# Side-chain replacements in a minibinder against a Pseudomonas immunity protein

A loop phenylalanine stood out at the binding site on immunity protein 50 of a Pseudomonas polymorphic toxin system. A helix and two strands of an 81-residue minibinder converged on this one side chain. All structures and binding effects described here were estimated by computation, and experiments would be needed to confirm them.

Target sequence: MWTNYISDKKQWLAIFGNGYTPTDLNISHAILRDNAITLKLFSRLKDNSYPDKWIKNEYNEFSFDLIINNTTTLEVKNFNLCGPLELKINKNNNEFEIKATINSLCNITCNASGIFISNIKAYNNDGAI

Starting binder sequence: GKDWIKVLNLAQKLLKENDAGGVTLSADPKDGRPLATIVPPGKDASDPAALTFILDPDATEAELRAKFAEWRRRYRRSRRQ

Backbone model:
């Protein structure tokens, strides 16, 4: 489960509980920074235990930033940064290998020393209903 | 397919050299063309000083440097106001 590699999981665990890994990820865009890349991801909210505020408002989607820090290699093939995303993360010693496949077409591969999640937001998306 | 590693590594180098906040990579909603947006520190792609352009995987370093130089002039002008 790639979520096991997140540094400082406090907020993630407070929202989703133990062991949650989104299975229907989508990407809207990416942000390149100095030795880092951020993937802006979103997913449908399913029948899970959520904060009461989210349940009361009947939110159906959430978004978050996947921050990949201290990247040492970055490969992108068949540029396409919009749509369904499959994410695989492996840890080798103190380094992570990240592989993202978008729309079964674009491949992003990088190595990094840190993985963070931030900016978790829930909302209603009429297209998701 | 096309290999984007060279142009993306150049963009990361140049954003650091020019003290940009980052480069947003997206797809043009009309036709899916790859877009890059140079953004000011602490801002996002909607900022008036941000600069969006079509990202060519075969862009030379000189072409990318010209885009960052254009962004830097725009950013400095916006700060004087």
């Amino acid at each position: 489960m790639w979520t096991n590699y997140i540094s400082d999981k406090k907020q993630w665990l407070a929202i989703f509980g133990n062991g949650y890994t989104p299975t229907d990820l989508n990407i809207s865009h990416a942000i390149l920074r100095d030795n880092a890349i951020t993937l802006k991801l979103f997913s449908r909210l399913k029948d899970n235990s959520y904060p009461d505020k989210w349940i009361k408002n009947e939110y159906n989607e959430f978004s978050f930033d996947l921050i990949i820090n201290n990247t040492t290699t970055l490969e992108v093939k068949n540029f396409n940064l919009c749509g369904p995303l499959e994410l695989k993360i492996n840890k080798n010693n103190n380094e992570f290998e990240i592989k993202a496949t978008i729309n079964s077409l674009c491949n992003i591969t990088c190595n990094a020393s840190g993985i963070f999640i931030s900016n978790i937001k829930a909302y209603n998306n009429d297209g998701a209903i | 397919g096309k290999d984007w590693i060279k142009v993306l590594n150049l963009a990361q180098k140049l954003l650091k050299e020019n003290d940009a906040g980052g480069v947003t990579l997206s797809a043009d909603p009309k036709d899916g063309r790859p877009l890059a947006t140079i953004v000011p520190p602490g801002k996002d792609a909607s900022d008036p000083a941000a600069l969006t352009f079509i990202l060519d995987p075969d862009a030379t370093e000189a072409e990318l440097r010209a885009k960052f130089a254009e962004w830097r002039r725009r950013y400095r002008r916006s700060r004087r106001q």

The binder's first strand paired with the target's backbone at Ala30 and Leu32, while its first helix reached from target Val76 across to Asp34. Binder Trp4, Leu25 and Pro34 gathered around the target's phenylalanine, Phe79. Each mutant was made from the running best and compared with it, and replacements were carried forward only where stated.

1. Binder Gly21, in the first strand, only grazed target Arg33. The replacement of Gly21 to Asn was predicted to be tolerated, leaving the running best unchanged. Asn21 formed hydrogen bonds with Arg33 through both its backbone and its side chain. Polar groups give up bonds to water when they pair, which may explain why these contacts brought no net gain.

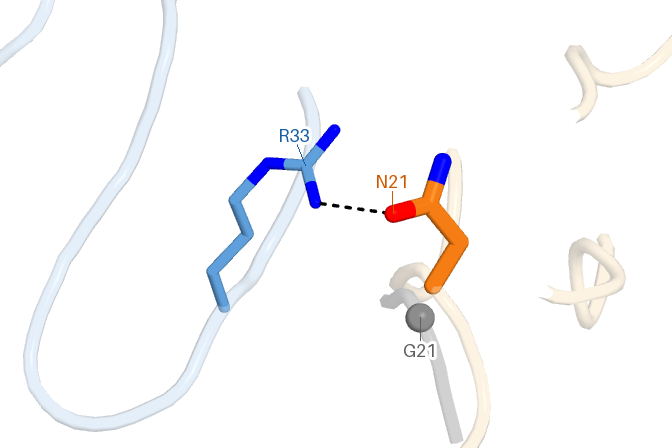
Binder Gly21 to Asn is shown beside target Arg33, with the old residue in gray, the new side chain in orange and the target in blue. These views use one predicted model apiece and draw its polar contacts as dashes; only those that persist from model to model count as bonds in the text.

2. Leu25 to Phe enlarged a first-strand residue that shared a backbone hydrogen bond with target Ala30 and nestled among Leu32, Phe79 and Leu81. This mutant was expected to reduce affinity. It could not be placed reliably on the target, so its contacts were unknown. One possibility is that a rigid ring did not fit the space that leucine had occupied.

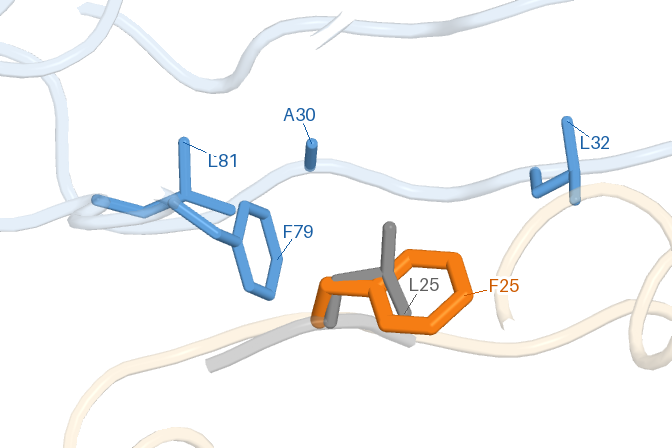
Binder Leu25 to Phe is shown with target Ala30, Leu32, Phe79 and Leu81.

3. Gly21 to Arg put a long, charged side chain where the binder had just brushed target Arg33. Predicted binding stayed about the same. The new arginine lay close to Arg33, bringing two positive charges together. Both side chains are flexible, and their freedom to move, along with screening by water, may have softened the repulsion.

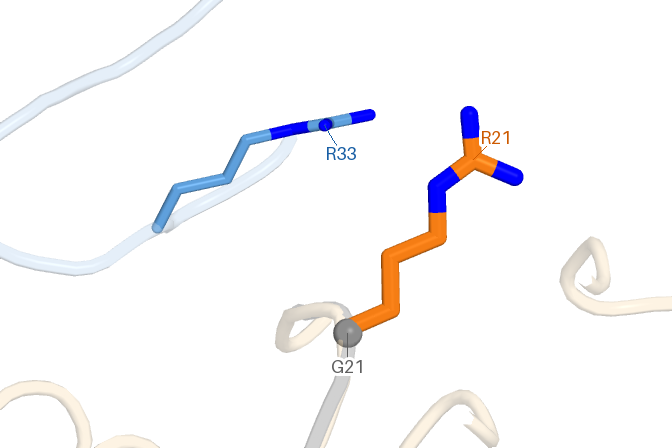
Binder Gly21 to Arg is shown with target Arg33.

4. In the first strand, binder Val23 made a backbone hydrogen bond with target Leu32. Val23 to Ile was predicted to be neutral. The bond survived, although binder Gln12 lost its hydrogen bond to the backbone of target Ala36, and binder Leu15 lost contact with Leu32. Valine and isoleucine both branch at the beta carbon and favor strands, so either could probably support the pairing.

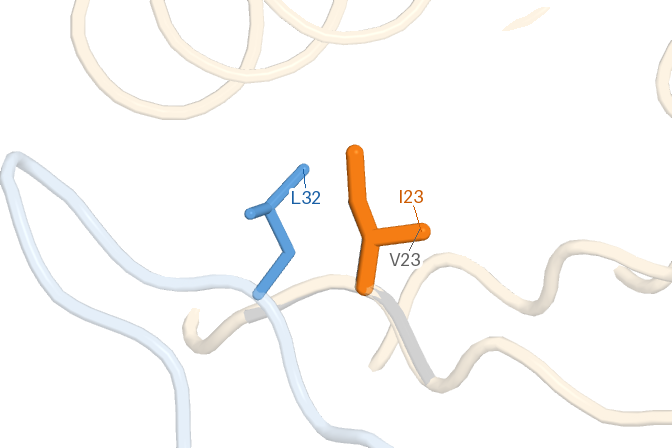
Binder Val23 to Ile is shown with target Leu32.

5. Ala11 to Gln lengthened a residue of the first helix that had scarcely reached target Leu32. The replacement was predicted to be advantageous, and the mutant became the running best. Gln11 made no persistent contact with the target, so the contacts did not explain the gain. An effect on the binder's own helix or surface was possible.

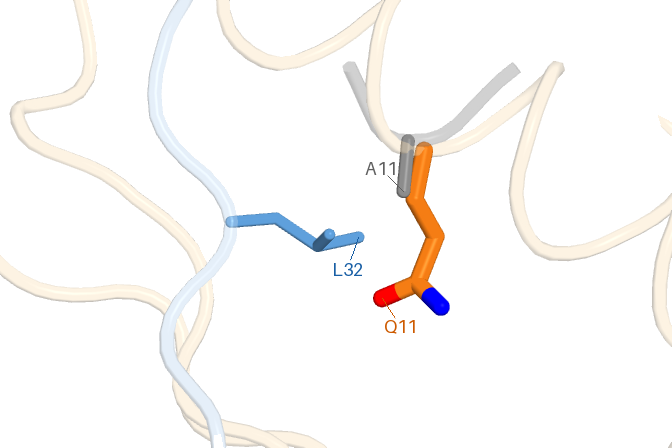
Binder Ala11 to Gln is shown with target Leu32.

6. Binder Thr24, in the first strand, rested against target His29. Changing Thr24 to Trp was predicted to impair binding. The indole touched both His29 and Ile31, and binder Leu15 gained contact with target Asp34. Added contact therefore did not guarantee a better prediction, perhaps because such a large, rigid ring was awkward to accommodate beside the paired strands.

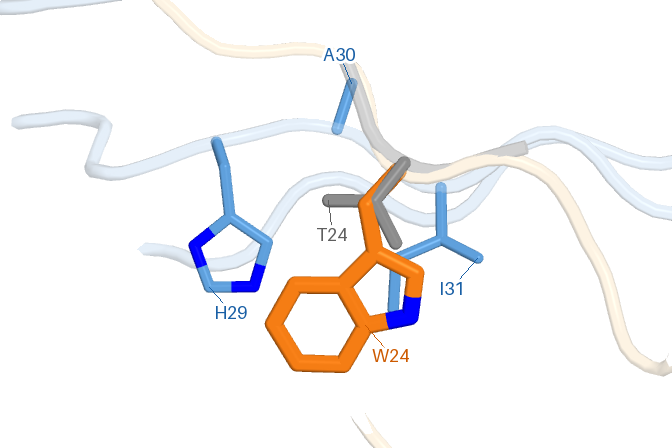
Binder Thr24 to Trp is shown with target His29, Ala30 and Ile31.

7. Ala27 to Asn altered a first-strand position that had no lasting contact with the target. This replacement was expected to enhance affinity and joined Gln11 in the running best. Asn27 hydrogen-bonded to the backbone of target Phe79 and Leu81 and lay against Phe79 and Asn80. Elsewhere, binder Leu8 lost contact with target Leu74, as did binder Leu25 with target Leu81. A short amide can both donate and accept hydrogen bonds, and its fit to the loop's backbone probably outweighed those losses.

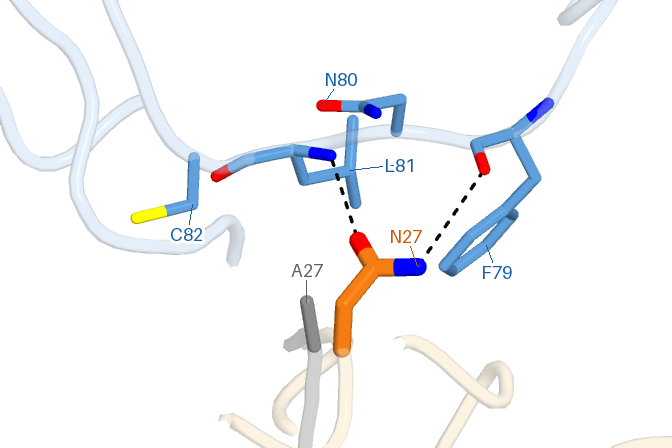
Binder Ala27 to Asn is shown with target Phe79, Asn80, Leu81 and Cys82.

8. This mutant combined Trp4 to Gln in the first helix with Gly21 to Trp in the first strand. Trp4 had leaned on target Val76 and Phe79 and shared a backbone hydrogen bond with Val76, while Gly21 had only skimmed Arg33. The pair was predicted to be severely damaging. Gln4 still touched Val76 but lost the hydrogen bond and the Phe79 contact. Trp21 lay against Arg33, and binder Leu55 now reached Phe79. Losing the aromatic ring at position 4 was a plausible cause, although neither replacement was tested alone.

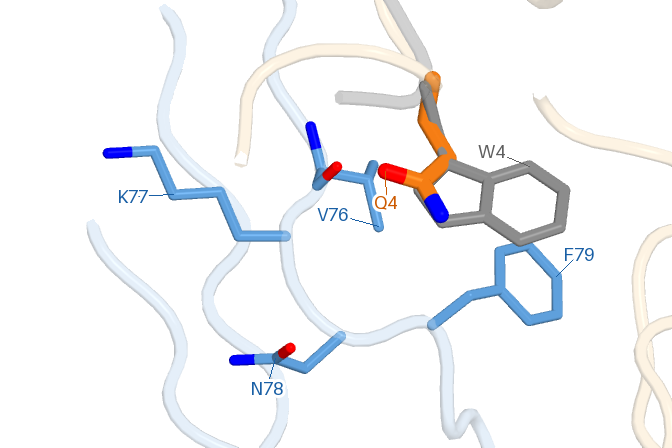
Binder Trp4 to Gln is shown with target Val76, Lys77, Asn78 and Phe79.

9. Binder Pro34 met target Phe79 from the second strand. Pro34 to Val was expected to reduce affinity sharply. Valine still touched Phe79, but binder Trp4 lost its backbone bond to target Val76, Leu25 its packing against target Ala30, and Asn27 its packing against Phe79. These scattered losses suggested that proline's constrained ring helped hold the surrounding interface in position.

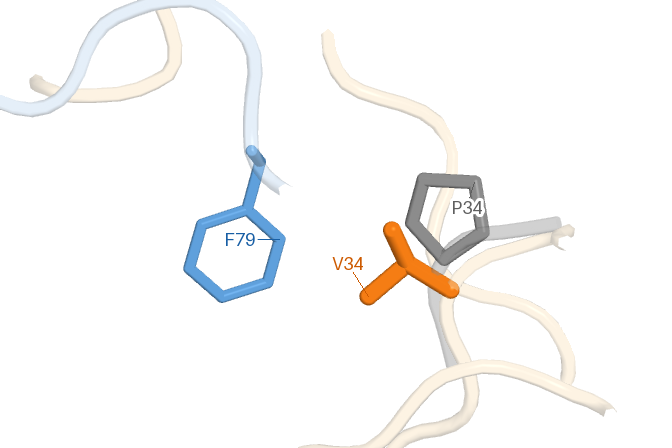
Binder Pro34 to Val is shown with target Phe79.

10. Leu25 to Val shortened the binder side chain that now sat against target Ala30, Leu32 and Phe79. It was predicted to impair binding greatly. Valine kept those contacts and the backbone bond to Ala30 and even added Leu81, while binder Leu8 regained target Leu74. The contacts alone thus did not account for the loss. Since phenylalanine had also fared poorly, the position seemed to need leucine's particular length and shape.

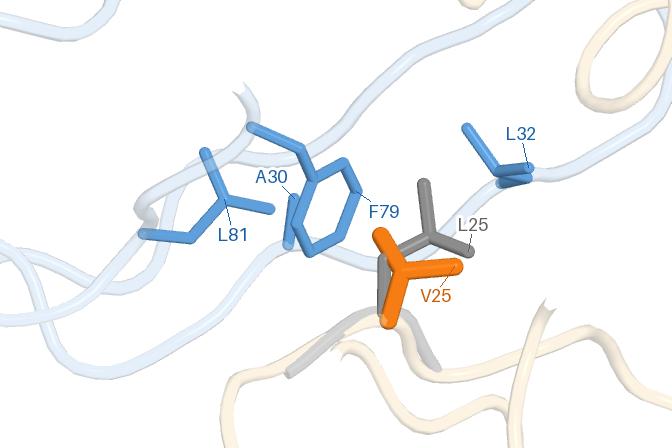
Binder Leu25 to Val is shown with target Ala30, Leu32, Phe79 and Leu81.

11. Thr24 to Met replaced the small, polar strand residue lying against target His29. The mutant was predicted to improve binding and became the running best. Met24 had the same partner, His29, so the difference may have lain in how well they fitted. A flexible, sulfur-containing chain could plausibly mold itself to the histidine ring better than either short threonine or bulky tryptophan.

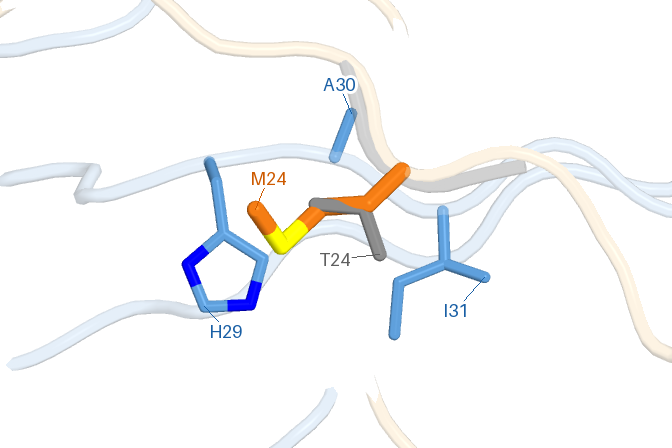
Binder Thr24 to Met is shown with target His29, Ala30 and Ile31.

12. In the running best, binder Asn27 touched target Phe79 and hydrogen-bonded to the backbone of Leu81. Asn27 to Tyr was predicted to be highly damaging. Tyrosine gave up both interactions and instead lay against Leu81 and Cys82, while binder Met24 gained contact with target Ile31. The ring's packing apparently could not substitute for a compact amide bonded to the loop.

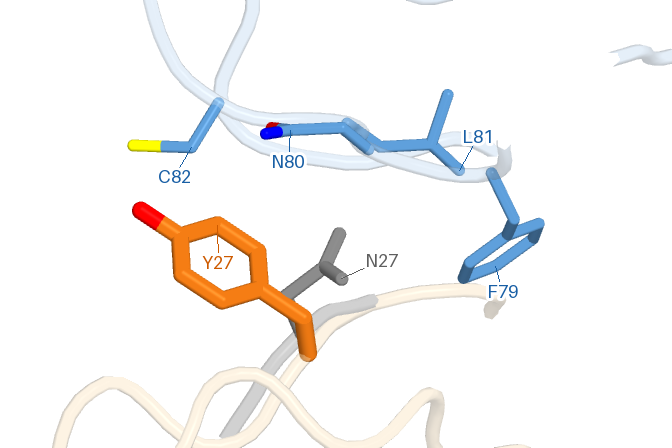
Binder Asn27 to Tyr is shown with target Phe79, Asn80, Leu81 and Cys82.

13. Trp4 to Phe placed a smaller ring where the first helix contacted target Val76 and Phe79. It was predicted to be tolerated, without an advantage, so tryptophan stayed. Phe4 preserved both contacts and the backbone bond to Val76, and binder Leu55 also came to touch Phe79. Either aromatic side chain seemed able to cover this hydrophobic patch.

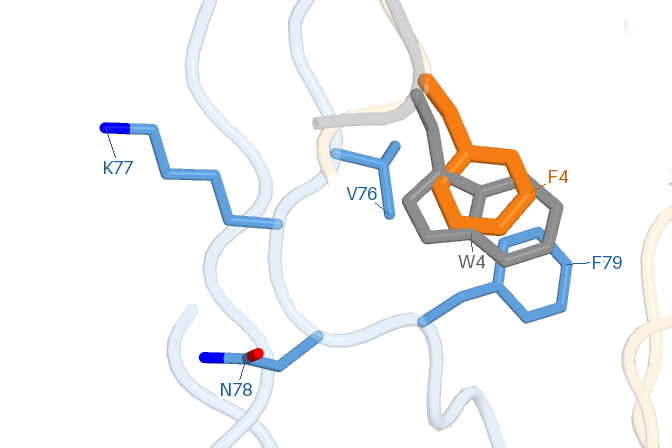
Binder Trp4 to Phe is shown with target Val76, Lys77, Asn78 and Phe79.

14. The next residue in the helix, binder Ile5, rested on target Glu75. Trimming Ile5 to Val left the expected affinity essentially unchanged. Valine maintained the contact with Glu75, which suggested that isoleucine's extra carbon contributed little beside this charged residue.

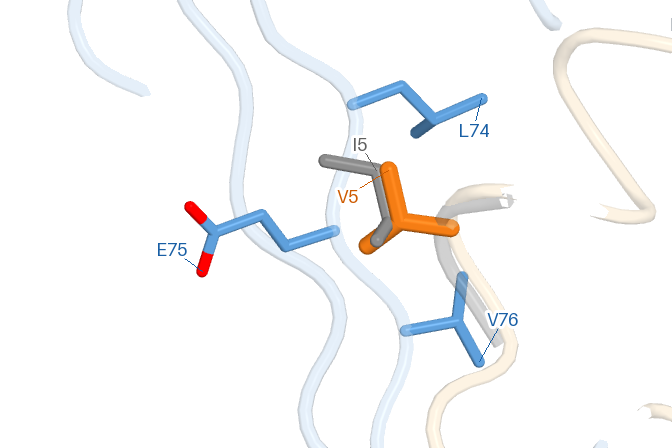
Binder Ile5 to Val is shown with target Leu74, Glu75 and Val76.

15. Leu15 to Gln introduced an amide where the first helix lay against target Arg33 and Asp34. The replacement was predicted to be neutral. Gln15 still touched Arg33 and formed a hydrogen bond to the backbone of Asp34. Binder Lys16 exchanged its salt bridge with Asp34 for a hydrogen bond to target Asn35, and binder Gln12 lost its bond to the Arg33 backbone. The gains and losses may have roughly cancelled.

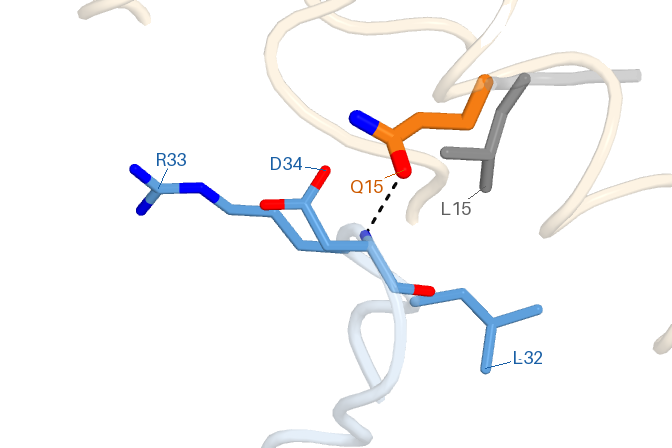
Binder Leu15 to Gln is shown with target Leu32, Arg33 and Asp34.

16. Val23 to Ile, at the residue paired with the backbone of target Leu32, was tested again in a binder now carrying Gln11, Met24 and Asn27. It was again predicted to be tolerated, and valine was retained. The backbone bond persisted, this time with no losses elsewhere, consistent with a position that engaged the target mainly through its main chain.

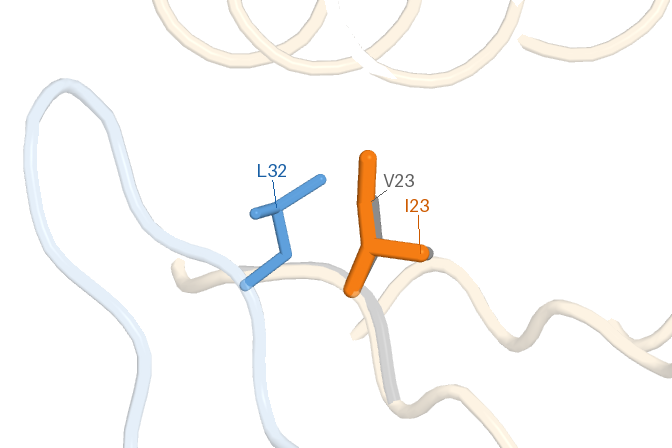
Binder Val23 to Ile is shown beside target Leu32.

17. Binder Lys16, in the first helix, lay against target Asp34 and formed a salt bridge with it. Lys16 to His was expected to make little difference to affinity. Histidine stayed in contact with Asp34 and supplied a hydrogen bond in place of the salt bridge. The carboxylate seemed to accept either kind of polar partner.

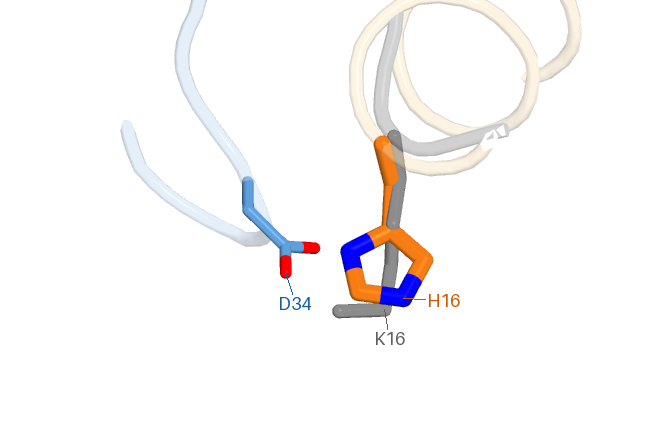
Binder Lys16 to His is shown with target Asp34.

18. This mutant paired Lys2 to Ser, in the binder's N-terminal loop, with Ile5 to Thr in the first helix. Lys2 had made only glancing contact with target Val76, Lys77 and Asn78, and Ile5 had rested on Glu75. Together they were predicted to improve binding, and both were kept. Ser2 formed hydrogen bonds with Asn78, including one between the backbones. Thr5 still touched Glu75 and bonded to the Val76 backbone through both its main chain and its hydroxyl. Binder Asp3 and Trp4 gained contact with target Lys77 and Asn78, respectively, and binder Asn9 bonded to the backbone of target Leu74. Small polar residues may have let this end of the binder settle closer, but their separate contributions were unresolved.

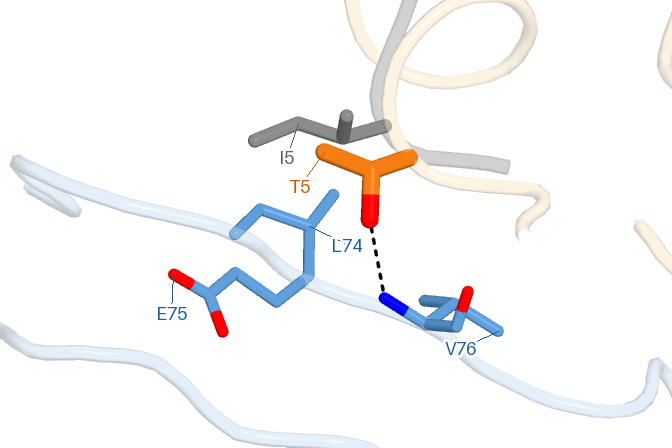
Binder Ile5 to Thr is shown with target Leu74, Glu75 and Val76.

That mutant was the best design overall, carrying Lys2 to Ser, Ile5 to Thr, Ala11 to Gln, Thr24 to Met and Ala27 to Asn. It was predicted to bind far better than the starting design, and its interface was modelled with confidence.

Final binder sequence: GSDWTKVLNLQQKLLKENDAGGVMLSNDPKDGRPLATIVPPGKDASDPAALTFILDPDATEAELRAKFAEWRRRYRRSRRQ

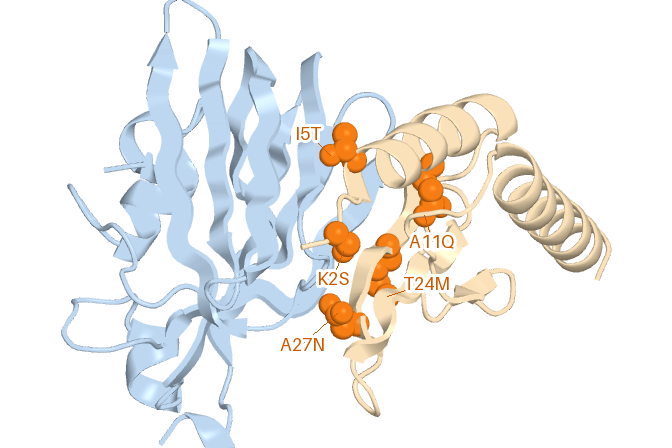
The final complex is shown with the target in pale blue, the binder in pale orange and the side chains that differ from the start as orange spheres.

Against this target, the predictions favored a binder that paired a strand with target Ala30 and Leu32 and surrounded Phe79 with closely fitting side chains. That meant an aromatic residue, tryptophan or phenylalanine, at binder position 4, leucine at 25 and proline at 34. Beside this core, they favored a short amide at 27 to bond with the target's loop backbone and a flexible methionine at 24 against target His29. Serine at 2 and threonine at 5 were favored as a pair along target residues 75 to 78, and glutamine at 11 helped without a steady contact.

Binder positions 15, 16 and 23 accepted the alternatives tried, as did position 21 for asparagine and arginine, all without a predicted gain. The changes to avoid were phenylalanine or valine at 25, tryptophan at 24, tyrosine at 27, valine at 34, and the combination of glutamine at 4 with tryptophan at 21. Overall, the predictions favored side chains of matching shape and hydrogen bonds to the target's backbone over added bulk.